Our target was a polyketide cyclase from Alphaproteobacteria: MARVAKEIDVGASPKRVWDSLVQFEGYGAWTQAARIRGELKPGGKMDYGILLRRGRISPFYFNLPGNVVALEPLGLISWEAGLRRVLLMEFAIHISPRLDGARVLQSVEVSGPMARVIGRHLGRLFGAHFDCISGDLQERFGGGSQFNGRRRGKPLRVSQP

Our starting design was an 80-residue minibinder: MSAEERERRERERAERTLRAWEELADELERRSPEDAEIVARMRRIARQLRVAVEFGEARHAATVGEGNVRELRRRLRALD

Computed backbone of the complex, before any changes:
């Protein structure tokens, strides 16, 4: 089993973050790292495209068909993809309030027999993907360079009273 | 209370909520076999909230979990 997660803070309310993440057709306005098509409801079909190669001529996306698992308003978006009994990828984005914005935790858990074989490679792929999404979110919401400079590429764990 | 004790208490709160969630999912599956898809989805959500606990977001996991536990209890009472 492989598990990857990345935690960032952004300078926008949970509602603003939520709205950007659930409006799948609007992703292109703020990120090139992901392309999502699908039904915005639990159980809905979903096609999640992960940018593998940027390319100046044309980007290449690896598409992961799957299903939406949860849409808990302002708090959790989760979906799954994979092959039955062979490989399961369980994705989640958690949003929690912070004093000056929101915390966003992205995660994927890879399981099944093939996870032992290719889990490290998938972990690196998803780690890089989460880094890109995180940076794009911070650019969109964090007031620009201050949040990007402070939060780039690394989750920050902060205990709250 | 130290930061470590506070985090431990929040993790215990989250774990208690997730156990209750899983117990309610088991009961719903038993009492309403036609809701198997919903139960499977509930179990997946619980796994995702456990990931949040592992990464230091126990308060978040507890908050989301508690709202859903209340909803599940409401659904089970409606079966009576």
């Amino acid at each position: 089993m492989a598990r990857v997660a990345k935690e960032i803070d952004v300078g926008a309310s949970p509602k603003r973050v939520w709205d950007s993440l659930v409006q799948f057709e609007g992703y292109g306005a703020w990120t090139q790292a992901a392309r999502i098509r699908g039904e915005l409801k639990p159980g809905g079909k979903m096609d999640y495209g992960i940018l593998l190669r940027r390319g100046r001529i044309s980007p290449f996306y690896f598409n992961l068909p799957g299903n939406v698992v949860a849409l808990e308003p302002l708090g959790l978006i989760s979906w799954e993809a994979g092959l039955r009994r062979v490989l399961l990828m369980e994705f989640a984005i958690h949003i929690s309030p912070r004093l000056d914005g929101a915390r966003v935790l992205q995660s994927v858990e890879v399981s099944g027999p093939m996870a032992r074989v290719i889990g490290r490679h998938l972990g690196r792929l998803f780690g890089a993907h989460f880094d890109c999404i995180s940076g794009d979110l911070q650019e969109r919401f964090g007031g620009g360079s201050q949040f990007n400079g402070r939060r780039r590429g690394k989750p920050l764990r902060v205990s709250q009273p | 209370m130290s930061a470590e004790e506070r985090e431990r208490r929040e993790r215990e709160r989250a774990e208690r909520t997730l156990r209750a969630w899983e117990e309610l999912a088991d009961e719903l599956e038993r009492r309403s076999p036609e809701d198997a898809e919903i139960v499977a989805r509930m179990r997946r959500i619980a796994r995702q909230l456990r990931v949040a606990v592992e990464f230091g977001e126990a308060r978040h996991a507890a908050t989301v979990g508690e709202g859903n536990v209340r909803e599940l209890r409401r659904r089970l009472r409606a079966l009576d």

The site lay mostly on the target's strands. It offered nonpolar side chains such as V69, A70, A92 and L105, polar ones such as S78, H94 and S96, and several glutamates, including E72, E80 and E90. Every structure and binding outcome here was computed rather than measured. At the outset, the binder could not be placed on the target with confidence.

## Variant 1: E57I

Against the starting design, E57I likely lost on binding. It replaced a charged residue in a binder loop with a hydrophobic one. Neither version had a reliable pose, so contacts could not explain the loss.

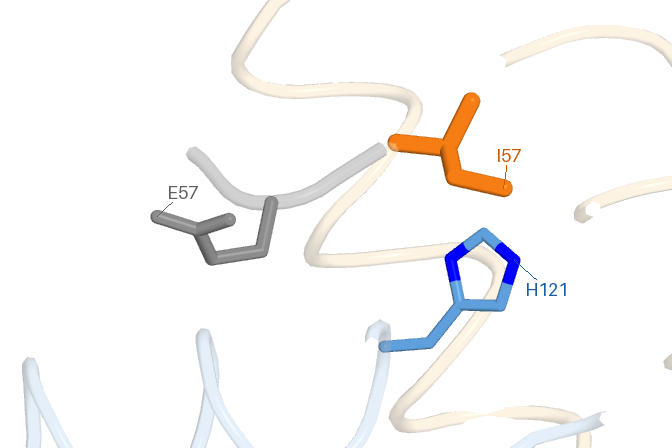
E57I near target H121, with the old binder laid onto the new pose, the old side chain in gray, the new one in orange and the target in blue. In every panel, a dashed line is a polar contact in that particular model; only those that persist from model to model count as bonds in the text.

## Variant 2: E7N

E7N weakened predicted binding. Removing this negative charge from the binder's first helix left the placement uncertain, again with no contacts to interpret. The starting design stayed.

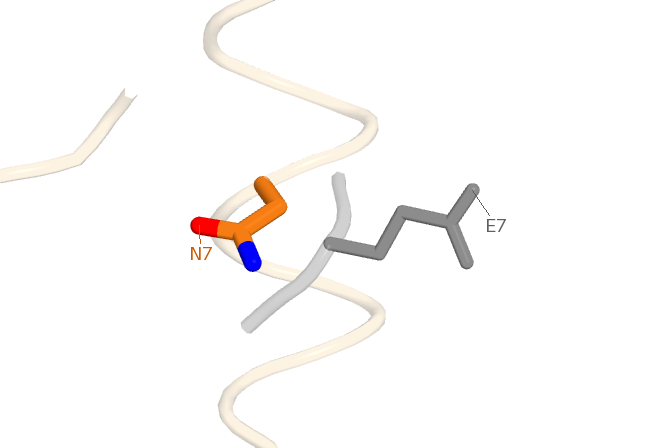
E7N, with the old binder laid onto the new pose and no target residue close enough to draw.

## Variant 3: N68Q

Next came N68Q, and modeled binding rose sharply. The binder now had a credible pose, in which Q68, on its third helix, rested against target E72 and hydrogen-bonded to it. Glutamine carries the same amide as asparagine on a chain one carbon longer, which may have allowed a more comfortable approach to the carboxylate. This became the best design so far.

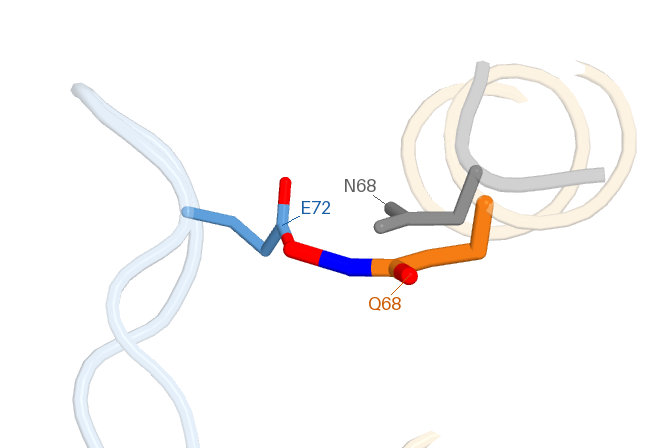
N68Q beside target E72.

## Variant 4: V51E

The mutation modeled here was V51E, and it appeared to impair binding severely. V51, on the binder's second helix, had leaned against target R3; with glutamate, no dependable pose remained. Although an acid beside an arginine might sound attractive, the cost of partly burying a charge near target E109 may have dominated. Valine stayed.

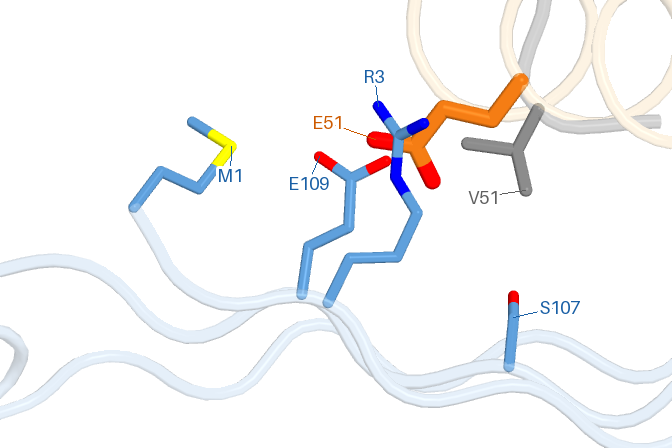
V51E laid onto the earlier design's pose, with target M1, R3, S107 and E109.

## Variant 5: V64M

For the complex, V64M was predicted to be an affinity-reducing change. On the binder's third helix, valine had touched target E72, and methionine reached target G75 as well. Meanwhile, binder R44 replaced I45 against target V69. A long, flexible side chain perhaps suited this spot less well than a compact, branched one, and it was not kept.

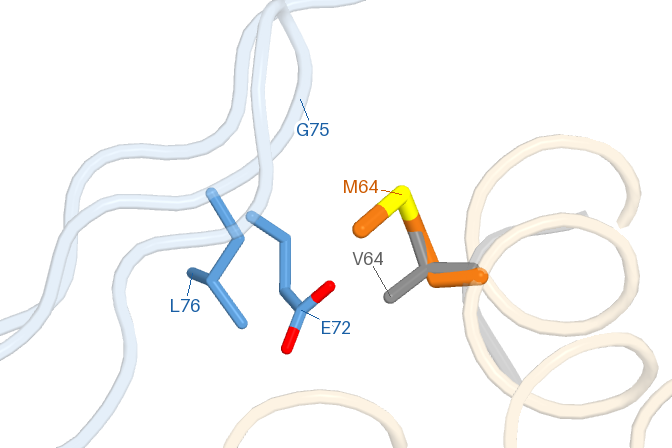
V64M with target E72, G75 and L76.

## Variant 6: Q68K

Against the best design so far, Q68K likely won on binding. Lysine still lay against target E72, but a salt bridge replaced glutamine's hydrogen bond. Pairing a full positive charge with that carboxylate plausibly explained the gain, and K68 was carried forward.

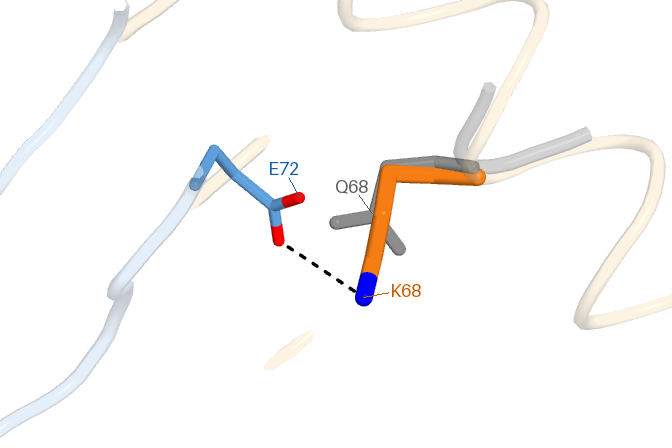
Q68K beside target E72.

## Variant 7: Q48H/F55H/K68N

Q48H/F55H/K68N greatly weakened predicted binding. On the binder's second helix, H48 lost glutamine's hydrogen bond to target S78 and met target E90, while retaining the contact with A92 and the backbone hydrogen bond to H94. Binder H55 covered target A5 and L105, as phenylalanine had. Binder N68 offered target E72 a hydrogen bond in place of the salt bridge. With several changes at once, none could take the blame alone.

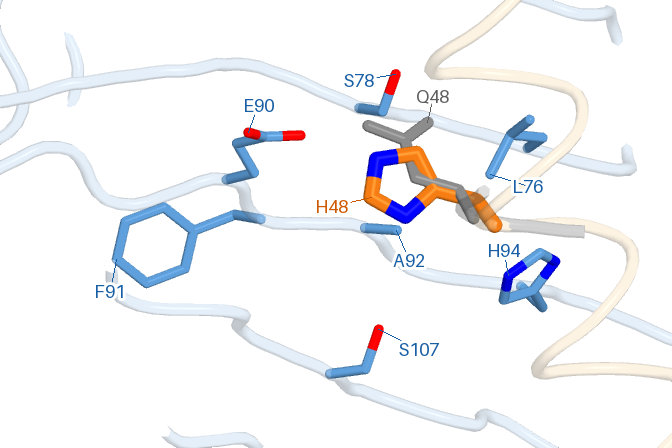
Q48H among target S78, E90, A92 and H94.

## Variant 8: E7A/Q48H/K68N

With E7A/Q48H/K68N, computed binding dropped steeply. Binder position 7 had no lasting target contact before or after. H48 again lay against target E90 and A92, this time touching S78 without a hydrogen bond, and N68 again lacked the salt bridge to target E72. Suspicion fell on the two mutations shared with the previous variant, and neither variant was kept.

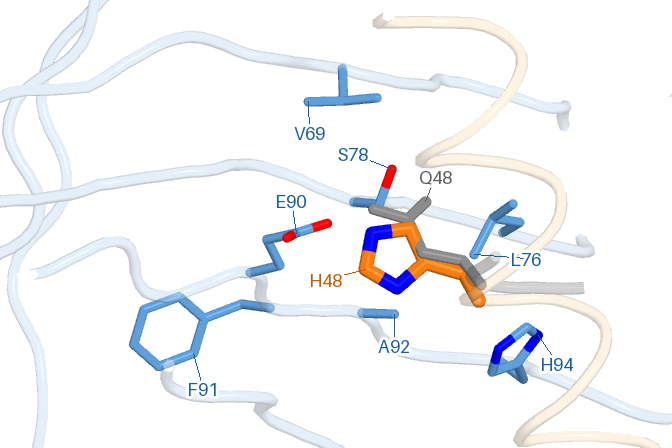
Q48H with target V69, S78, E90, A92 and H94.

## Variant 9: Q48N/E54K/F55H

Here the modeled change was Q48N/E54K/F55H, and it appeared to enhance binding. All three mutations sat on the binder's second helix. N48 preserved glutamine's interactions with the target: the hydrogen bond to S78, the packing against A92 and the backbone hydrogen bond to H94. K54 gave up a salt bridge to target R3 and found no regular partner, while H55 stayed against target A5 and L105.

These contacts did not explain the gain or single out a mutation. All three entered the best design so far.

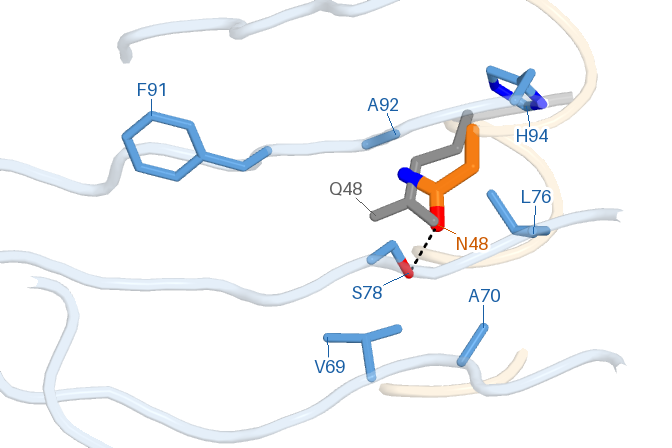
Q48N among target S78, A92 and H94.

## Variant 10: W21M

W21M came out as an affinity-neutral change in the prediction. Neither side chain, on the binder's first helix, consistently reached the target, which probably explained the tie. Binder R41 lost its contact with target G43 at no evident cost. Tryptophan stayed.

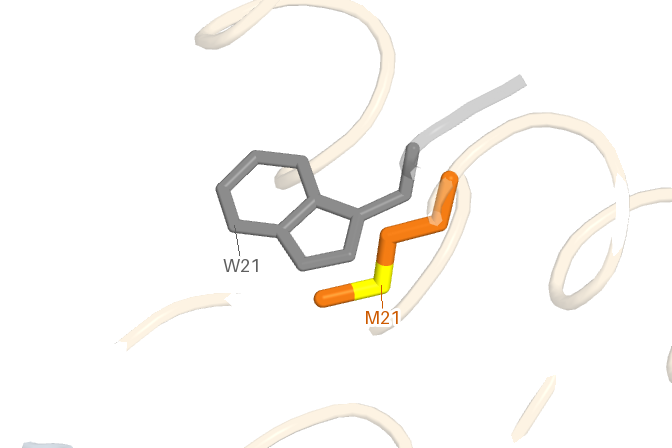
W21M, with no target residue close enough to draw.

## Variant 11: N48H

Against the best design so far, N48H likely lost on binding by a wide margin. Histidine pressed against target S78, E90 and A92 and kept the backbone hydrogen bond to H94, but the hydrogen bond to S78 disappeared. Binder R41 also left target G43. Here we had histidine in isolation, and the result suggested that its bulky ring fitted poorly where either amide could bond to the serine.

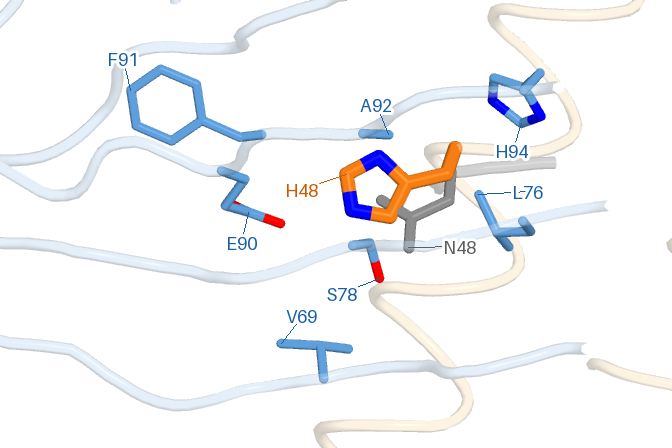
N48H among target S78, E90, A92 and H94.

## Variant 12: A3P/N48H/K68N

A3P/N48H/K68N weakened modeled binding drastically, and the binder adopted a different pose. H48 abandoned target S78, A92 and H94 for M114 and I118, while N68 left target E72 for F62 and N63. Binder position 3, on the first helix, had no stable target contact either way. Disturbing two polar anchors together may have undermined the earlier arrangement.

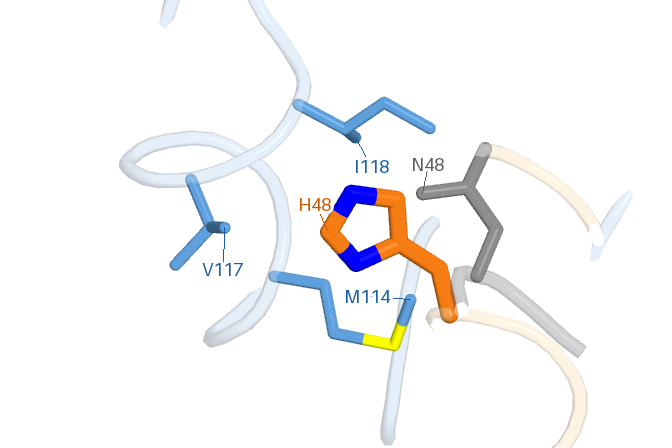
N48H with target M114, V117 and I118, the old binder laid onto the new pose.

## Variant 13: K68N

When K68N was tried alone, predicted binding fell sharply. The pose changed again: instead of pairing with target E72, the new asparagine lay against target F62 and N63 and hydrogen-bonded to the latter's backbone. We could infer that lysine's length and charge helped hold the binder at its site. K68 stayed.

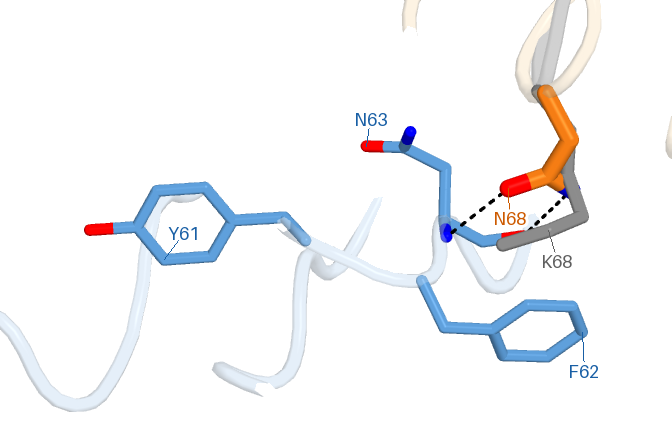
K68N with target Y61, F62 and N63, the old binder laid onto the new pose.

## Variant 14: A46L/N48H/V64I

The next variant modeled, A46L/N48H/V64I, appeared to impair binding. Binder position 46, on the second helix, made no persistent target contact in either form. H48 traded the hydrogen bond to target S78 for contact with E90, I64 touched target G75 as well as E72, and binder R41 left target G43. The loss was smaller than with N48H alone, for reasons the contacts did not settle.

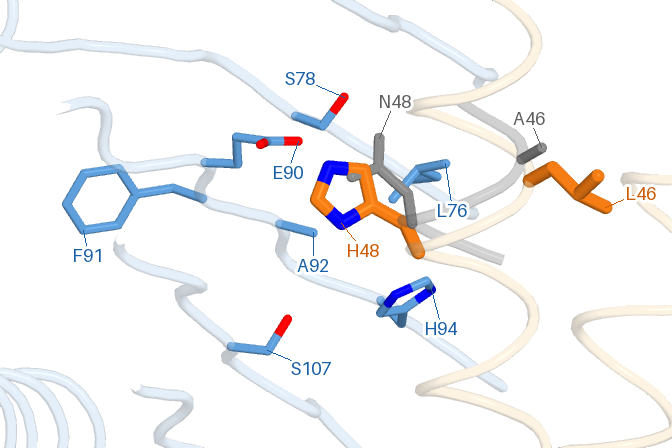
N48H and A46L, with target S78, E90, A92 and H94.

## Variant 15: V64I

For the complex, V64I was a computed affinity-neutral change. The side chain's contact shifted from target E72 to G75. Isoleucine branches next to the backbone just as valine does, which may be why it was tolerated better than methionine. Valine was retained.

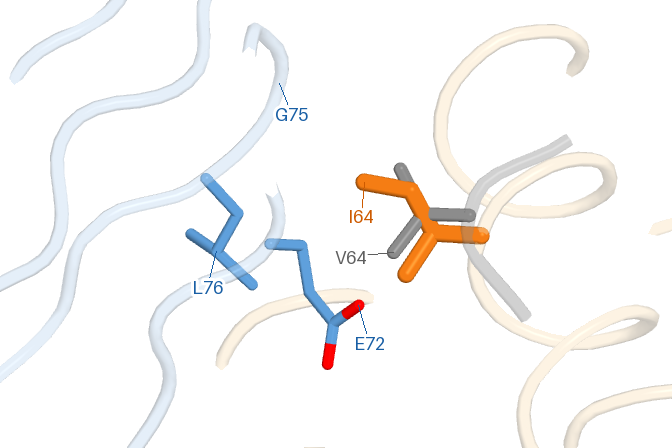
V64I with target E72, G75 and L76.

## Variant 16: P33A/N48H/V64I

Against the best design so far, P33A/N48H/V64I likely lost heavily on binding. Binder loop position 33 had no regular target partner before or after, and position 64 again shifted from target E72 to G75. H48 touched target S78, E90 and A92 without the hydrogen bond to the serine, and binder R41 lost target G43. Given the single mutations we had seen, histidine was the likeliest cause.

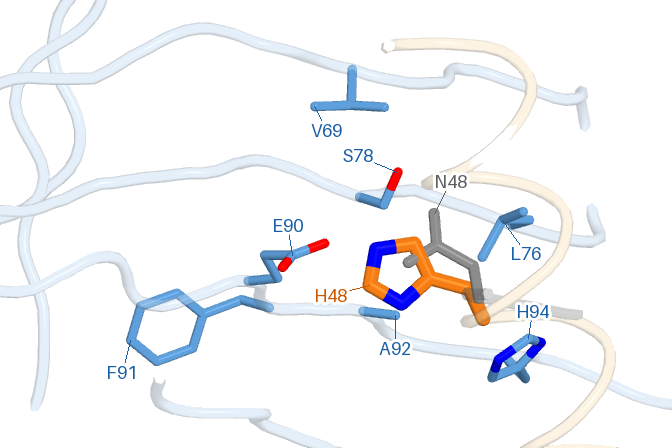
N48H with target V69, S78, E90, A92 and H94.

## Variant 17: K54E

K54E had no appreciable effect on predicted binding. It restored the salt bridge to target R3, where lysine had made no lasting contact, but the pairing perhaps only repaid the cost of displacing water. K54 stayed. This reversal suggested that variant 9 owed its gain to Q48N, F55H or both.

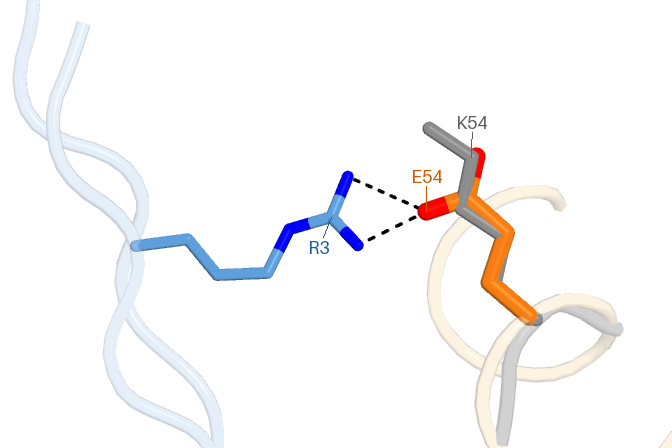
K54E beside target R3.

## The final design

The best design overall was variant 9, which carried Q48N/E54K/F55H/N68K relative to the start: MSAEERERRERERAERTLRAWEELADELERRSPEDAEIVARMRRIARNLRVAVKHGEARHAATVGEGKVRELRRRLRALD

It was predicted to bind far better than the starting design, through a confidently modeled interface built from its second and third helices and the loop between them.

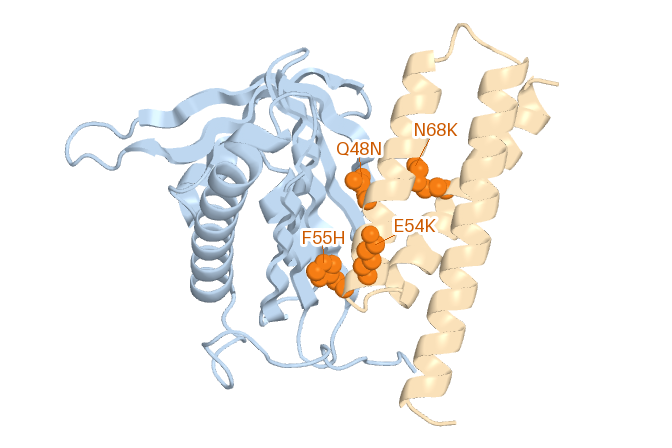
The whole final complex, with the target in pale blue, the binder in pale orange and the side chains that differ from the start as orange spheres.

So what did this target want? The predictions favored a long, positive side chain at binder position 68, with lysine facing target E72, and an amide at position 48 to hydrogen-bond with target S78. They also favored valine at binder position 51, which ended up against target E109, and valine or isoleucine at 64. At binder position 55, either ring tried covered target A5 and L105, while 54 accepted either charge.

Other contacts came from positions that were never varied. Binder R44 and R47 formed salt bridges with target E80 and E90, respectively, and binder R41, I45 and A52 rested against target V69, A70 and H94. Binder H60 hydrogen-bonded to target H94 and the backbone of G75 and I95.

The predictions also supported keeping binder E57, which in the final pose bonded to target S96 and R98. They argued against methionine at binder position 64 and, most strongly, against histidine at 48, glutamate at 51 and asparagine at 68.